Engineer: The target is an Actinomycetaceae protein containing the N-terminal domain of the ATP synthase F1 delta/epsilon subunit: MALQVSIVSRQAELFRGEATHVAIPTVTGSLGILPGRQPLLAAMQAGTVDLTLVGGGTRSIDVDEGFASVDEDEVTIVVDRQIGDQSE

The starting nanobody, numbered sequentially rather than by an antibody scheme, is: EVQLVESGGGLVQPGGSLRLSCAASGRTEDLKFMGWFRQAPGQEREFVALIMLSGGVTDYSDSAKGRFTISRDNAKNTVYLQMNSLKPEDTGVYFCAAFRIVRAFSTYWGQGTQVTVSS

The predicted pose of the binder on its target:
Amino acid sequence: MALQVSIVSRQAELFRGEATHVAIPTVTGSLGILPGRQPLLAAMQAGTVDLTLVGGGTRSIDVDEGFASVDEDEVTIVVDRQIGDQSE
Amino acid sequence: EVQLVESGGGLVQPGGSLRLSCAASGRTEDLKFMGWFRQAPGQEREFVALIMLSGGVTDYSDSAKGRFTISRDNAKNTVYLQMNSLKPEDTGVYFCAAFRIVRAFSTYWGQGTQVTVSS
Repeated sequence: MALQVSIVSRQAELFRGEATHVAIPTVTGSLGILPGRQPLLAAMQAGTVDLTLVGGGTRSIDVDEGFASVDEDEVTIVVDRQIGDQSE
Repeated sequence: EVQLVESGGGLVQPGGSLRLSCAASGRTEDLKFMGWFRQAPGQEREFVALIMLSGGVTDYSDSAKGRFTISRDNAKNTVYLQMNSLKPEDTGVYFCAAFRIVRAFSTYWGQGTQVTVSS
């Protein structure tokens, strides 16, 4: 099972792909997202979006403020600014 | 492209209620979220409430939970903010926002509507 993830900024699409886990920096704390999660909409604060990718590996994207939505394993993350992009 | 028009602001006593409306027009088919933000004098604009236009999932700031309700009338392309149990600290300009996501995201803002809570 996998999450279908899109991360977009005002300028570009920052990531599109499949992940087994996504962690997002919500205003109430870090929130982990797994496949099968109930629908969610959350305001995000500055921090790091952490992805565990299908096929292994990780990716971390430092972001400013934004919003995240989850519905039927589709994760959409909207951010004002990307600070950095790191893959492992 | 997208135009947002707020209405419903005004002067109200503590404990009172107001209902804000935000009508969206133009190219509204690709909007993903709409929401409300507010700004008091000398403060930064702060998140109040957000609604996903498909499915109607919502999120609220801690200060809005339990008192404010965001909703959408799909037929009218309008979102509402029902504000109950208003407090003086809710005073500010309330802005409607809409978020379009294609390959990148765009934010559209209304001009704001003043809410004043005082005796």

Where is the site?

Analyst: It spans target strands bearing Leu41, Phe67, Ser69, Asp71 and Val78, plus the loop from Ser9 to Glu13. All structures and binding effects here come from prediction, not laboratory measurement.

Engineer: The first trial is K32L, where CDR1's Lys32 touches target Thr76. Is the variant expected to bind less well than the starting design?

Analyst: Yes, weaker binding is predicted. No reliable pose emerges, so the contacts cannot explain it.

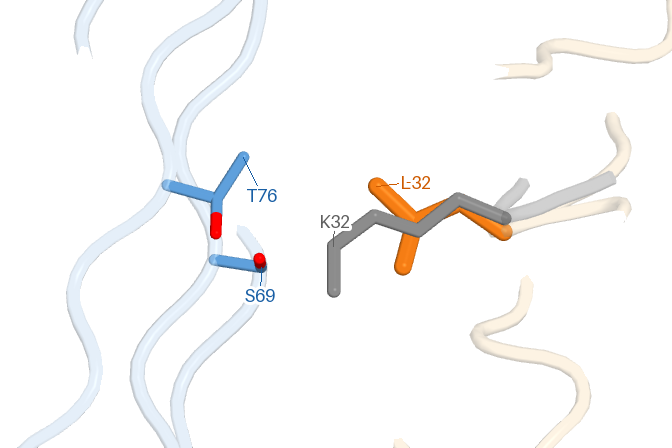
K32L near target Ser69 and Thr76, with the old side chain gray, the new one orange and target residues blue. Each close-up shows one of several predicted models, with close polar atoms joined by dashes; the text goes by what most predictions agree on, which may be fewer bonds.

Engineer: CDR1's Phe33 rests on target Leu41 and Ser69. Describe the change in predicted affinity from F33G.

Analyst: Predicted affinity falls sharply, and the pose is uncertain. Removing the ring probably leaves a gap.

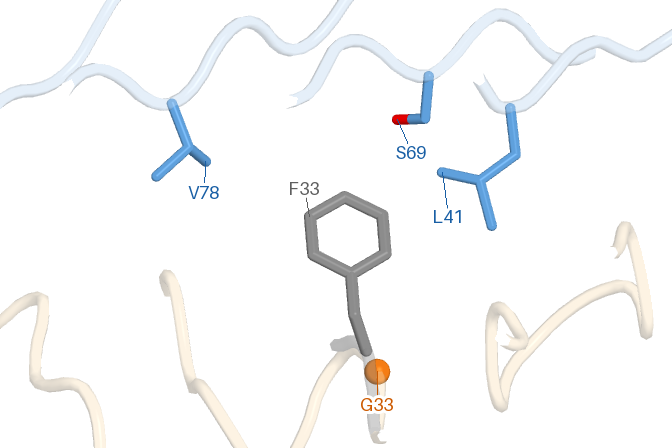
F33G overlaid on the earlier pose, with target Leu41, Ser69 and Val78.

Engineer: CDR3's Arg103 shares a backbone hydrogen bond with target Glu13. Is my colleague right that R103F is predicted to bind more poorly?

Analyst: No, predicted binding is comparable. Phenylalanine lies against target Ala12 and Glu13, perhaps offsetting the lost bond.

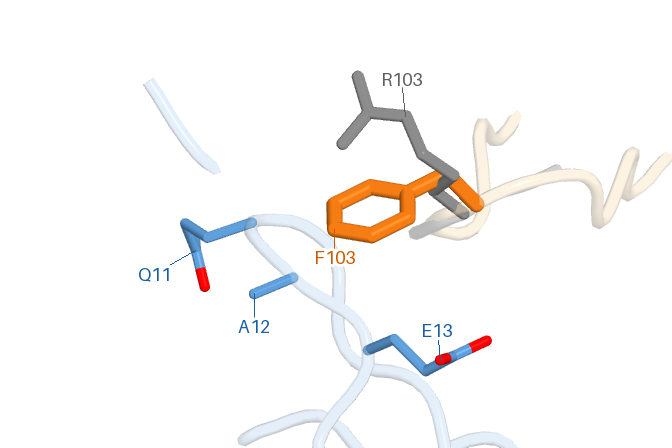
R103F beside target Gln11, Ala12 and Glu13.

Engineer: CDR2's Leu50 contacts target Leu41 and Phe67. CDR3's Phe105 sits among target Val8 to Arg10 and Val78 to Asp80, bonding backbone to backbone with Ser9. If I introduce L50S and F105M, does predicted binding go down?

Analyst: Yes, it drops steeply in the prediction, with no dependable pose. Lost hydrophobic packing is plausible, but the mutations cannot be separated.

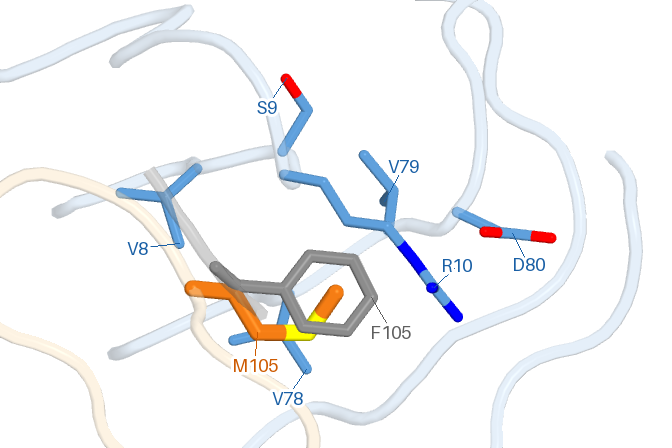
F105M among target Val8 to Arg10 and Val78 to Asp80.

Engineer: Up, down or flat: what does L50K alone do at that Leu41 and Phe67 patch?

Analyst: Down, by a large predicted margin. The placement is unreliable, but burying a charge against nonpolar side chains is probably costly.

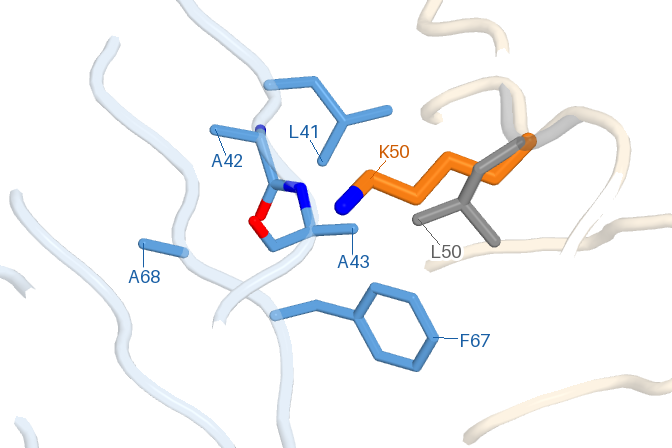
L50K overlaid on the earlier pose, near target Leu41 and Phe67.

Engineer: CDR3's Phe99 touches target Phe67, and binder Arg103 still bonds to Glu13. How would F99G with R103Y change engagement?

Analyst: Modelled engagement weakens greatly, leaving no trustworthy pose. Since position 103 tolerates phenylalanine, I suspect the loss of Phe99's ring, though that mutation is not isolated.

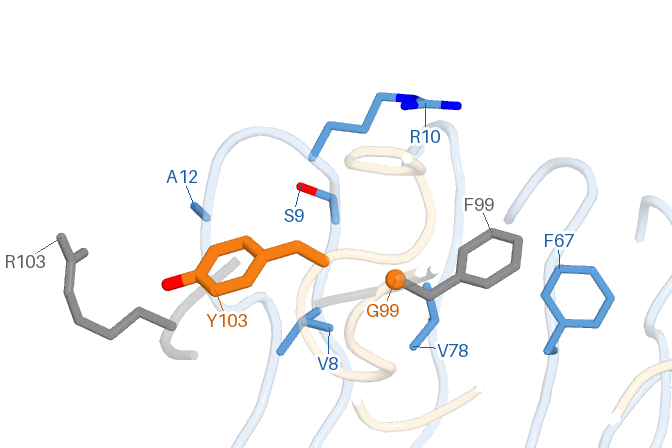
R103Y and F99G overlaid on the earlier pose, near target Arg10, Ala12 and Phe67.

Engineer: CDR2's Asp59 touches target Leu41 and Ala42 and hydrogen-bonds to Ala43's backbone. Is weaker binding expected from D59Y with R103L, which also replaces Glu13's partner?

Analyst: No, comparable binding is expected. Tyr59 covers those same target residues without the bond, while Leu103 only grazes the target. Binder Phe47 and Phe99 lose contact with target Ala43 and Phe67, respectively. Tyrosine's packing may compensate.

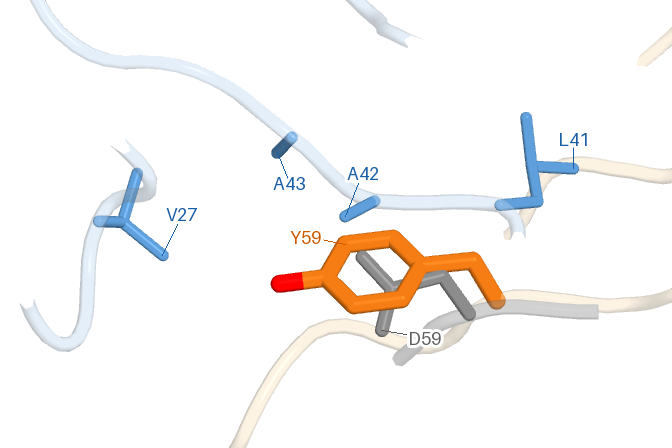
D59Y beside target Leu41, Ala42 and Ala43.

Engineer: Describe the change in predicted affinity from D59R with F105V, altering the partners of target Ala43 and Ser9.

Analyst: Predicted affinity holds steady. Arg59 touches only target Leu41. Val105 keeps the Ser9 backbone bond and contacts target Arg10 and Val78, while binder Thr107 loses its bond to Arg10. The contacts don't explain why these losses are tolerated.

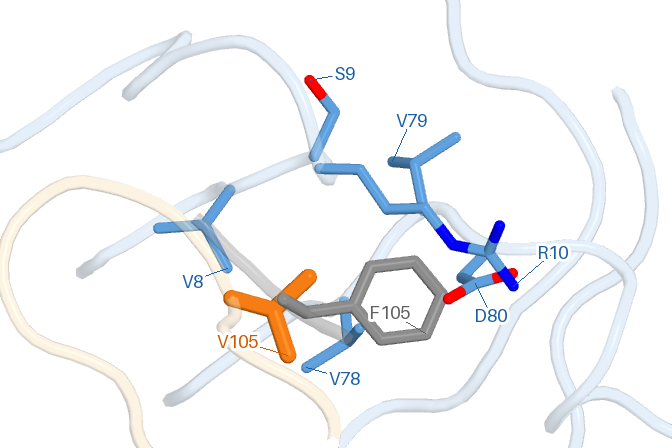
F105V near target Ser9, Arg10 and Val78.

Engineer: Binder Lys32 touches target Thr76, and CDR2's Ile51 only brushes Leu41. My colleague thinks K32A with I51T is predicted to bind more poorly. Is that true?

Analyst: The prediction backs your colleague, by a wide margin. The pose is uncertain. Ile51 may support CDR2 from within, but either mutation could be responsible.

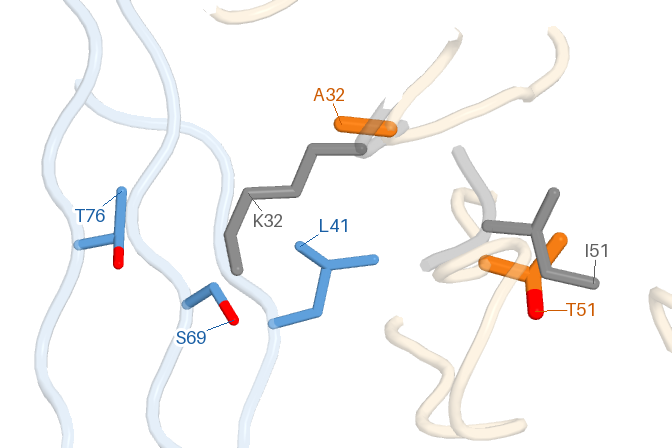
K32A and I51T with target Leu41, Ser69 and Thr76.

Engineer: CDR2's Met52 leans on target Leu41. So if I introduce M52R, does predicted binding go down?

Analyst: No, predicted binding goes up greatly, making this the running best. Arg52 forms salt bridges with target Asp71 and Glu74, probably supplying a charge partner that methionine cannot. Binder Phe33 gains target Phe67, and binder Arg103 forms a salt bridge with Glu13. Binder Lys32, Phe37 and Phe47 lose contacts, apparently affordably.

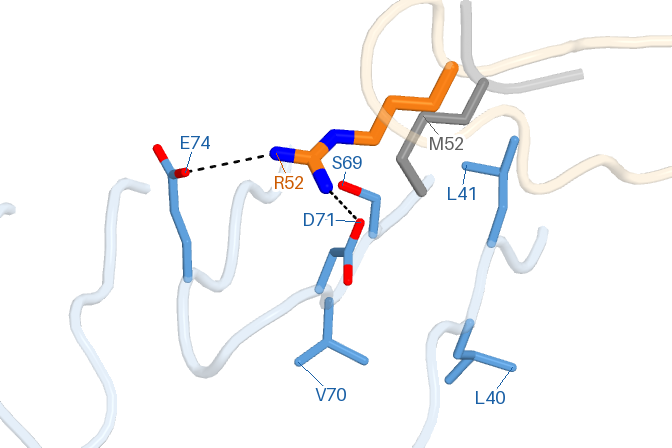
M52R near target Leu41, Asp71 and Glu74.

Engineer: With Arg52 retained, binder Phe33 touches target Leu41, Phe67 and Ser69. Up, down or flat for F33H?

Analyst: Up, in the prediction, and it joins the running best. His33 gives up Leu41 but keeps the others and hydrogen-bonds to Ser69. A polar ring seems to suit a hydroxyl beside an aromatic surface. Binder Ile101 gains target Thr76 and Val78, Phe47 regains Ala43, and binder Ala104 loses Arg10.

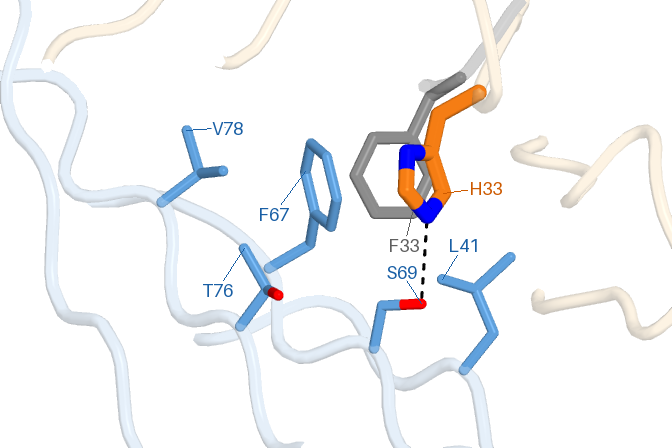
F33H near target Leu41, Phe67 and Ser69.

Engineer: How would H33N, replacing that partner of Phe67 and Ser69, change engagement?

Analyst: It greatly weakens predicted engagement. Asn33 retains only target Phe67. Polarity alone seems insufficient without the ring's reach and shape.

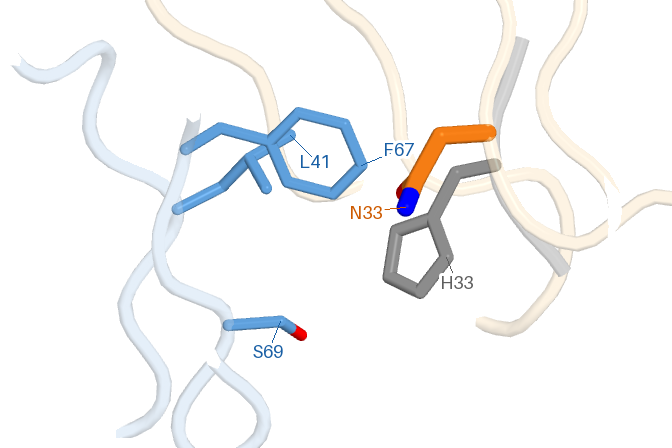
H33N near target Leu41, Phe67 and Ser69.

Engineer: CDR3's Thr107 hydrogen-bonds to target Arg10. Is T107E expected to bind less well than the running best?

Analyst: Yes, weaker binding is predicted. Glu107 forms a salt bridge with Arg10, but binder Phe105 loses target Asp80. The charge pair may not repay its desolvation cost and the disturbed packing.

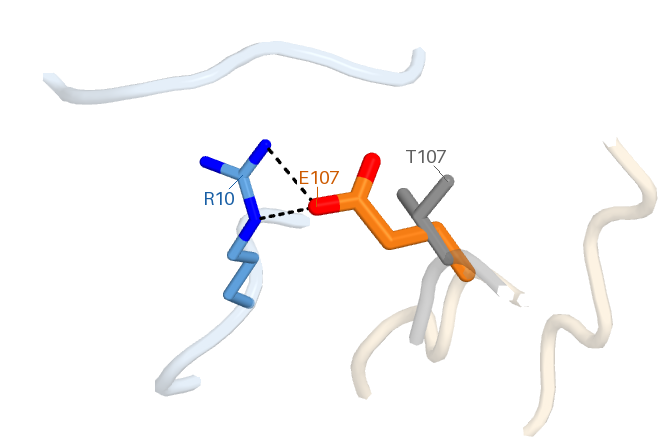
T107E beside target Arg10.

Engineer: CDR2's Thr58 skims target Leu41, and CDR3's Ala104 touches Ala12. Describe the change in predicted affinity from T58S with A104I.

Analyst: Predicted affinity rises, and both enter the running best. Ser58 remains peripheral, while Ile104 spreads across target Arg10, Gln11 and Ala12. Binder Val57 trades target Leu40 for Pro39, binder Ile101 trades Val8 for Phe67, and Arg103 loses its backbone bond to Glu13. Fuller coverage of the loop may help, though neither mutation is tested alone.

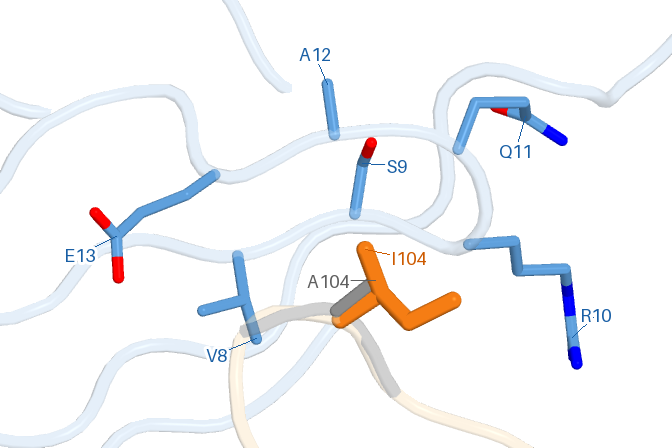
A104I along target Val8 to Glu13.

Engineer: Binder Leu50 still contacts target Leu41 and Phe67. Is L50I predicted to bind more poorly, as my colleague thinks?

Analyst: No, predicted binding is comparable, so leucine stays. Isoleucine keeps both contacts, and binder His33 gains Leu41. Similar nonpolar bulk seems to suffice.

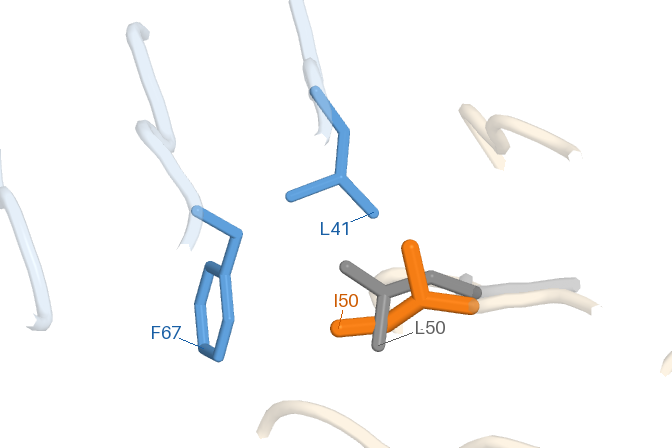
L50I against target Leu41 and Phe67.

Engineer: Binder Asp59 now touches target Ala42 and bonds to Ala43's backbone. If I introduce D59K, does predicted binding go down?

Analyst: Yes, predicted binding drops sharply. Lys59 touches only target Leu41. Binder Phe47 loses Ala43, and Arg52 loses hydrogen bonds to the backbone of target Leu40 and Val70, although Phe105 gains target Ile83. Earlier paired variants tolerate tyrosine and arginine here, so the cost may lie in unsettling Arg52, which they lack.

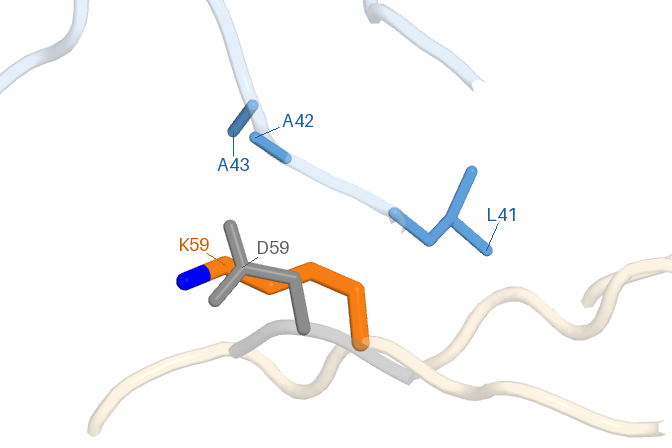
D59K beside target Leu41, Ala42 and Ala43.

Engineer: Which design is best overall?

Analyst: The one carrying F33H, M52R, T58S and A104I, with a confidently modelled interface and far better predicted binding than the start: EVQLVESGGGLVQPGGSLRLSCAASGRTEDLKHMGWFRQAPGQEREFVALIRLSGGVSDYSDSAKGRFTISRDNAKNTVYLQMNSLKPEDTGVYFCAAFRIVRIFSTYWGQGTQVTVSS

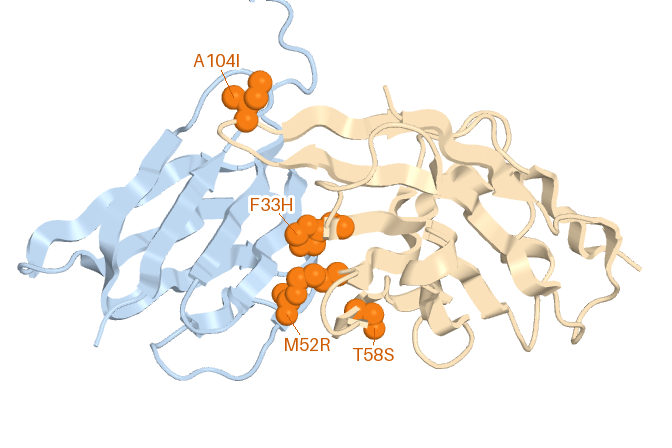
The final complex, with the target pale blue, the binder pale orange and changed side chains as orange spheres.

Engineer: What does this target want from a binder?

Analyst: The predictions favor nonpolar cover for target Leu41 and Phe67, from leucine or isoleucine at binder position 50, supported by Phe99 and Ile101. Alongside, they favor histidine at 33, bonding to target Ser69, and arginine at 52. In the final model that arginine lies against target Asp71 and hydrogen-bonds to Ser69 and the Leu40 and Val70 backbone, with binder Asp59 holding Ala43's backbone nearby.

At the target's Ser9 loop, the favored design uses hydrophobic Ile104 and Phe105, with Thr107 bonding to Arg10, while binder position 103 appears permissive. The predictions argue against glycine or asparagine at 33, leucine at 32, lysine at 50 or 59, and glutamate at 107, even with its salt bridge.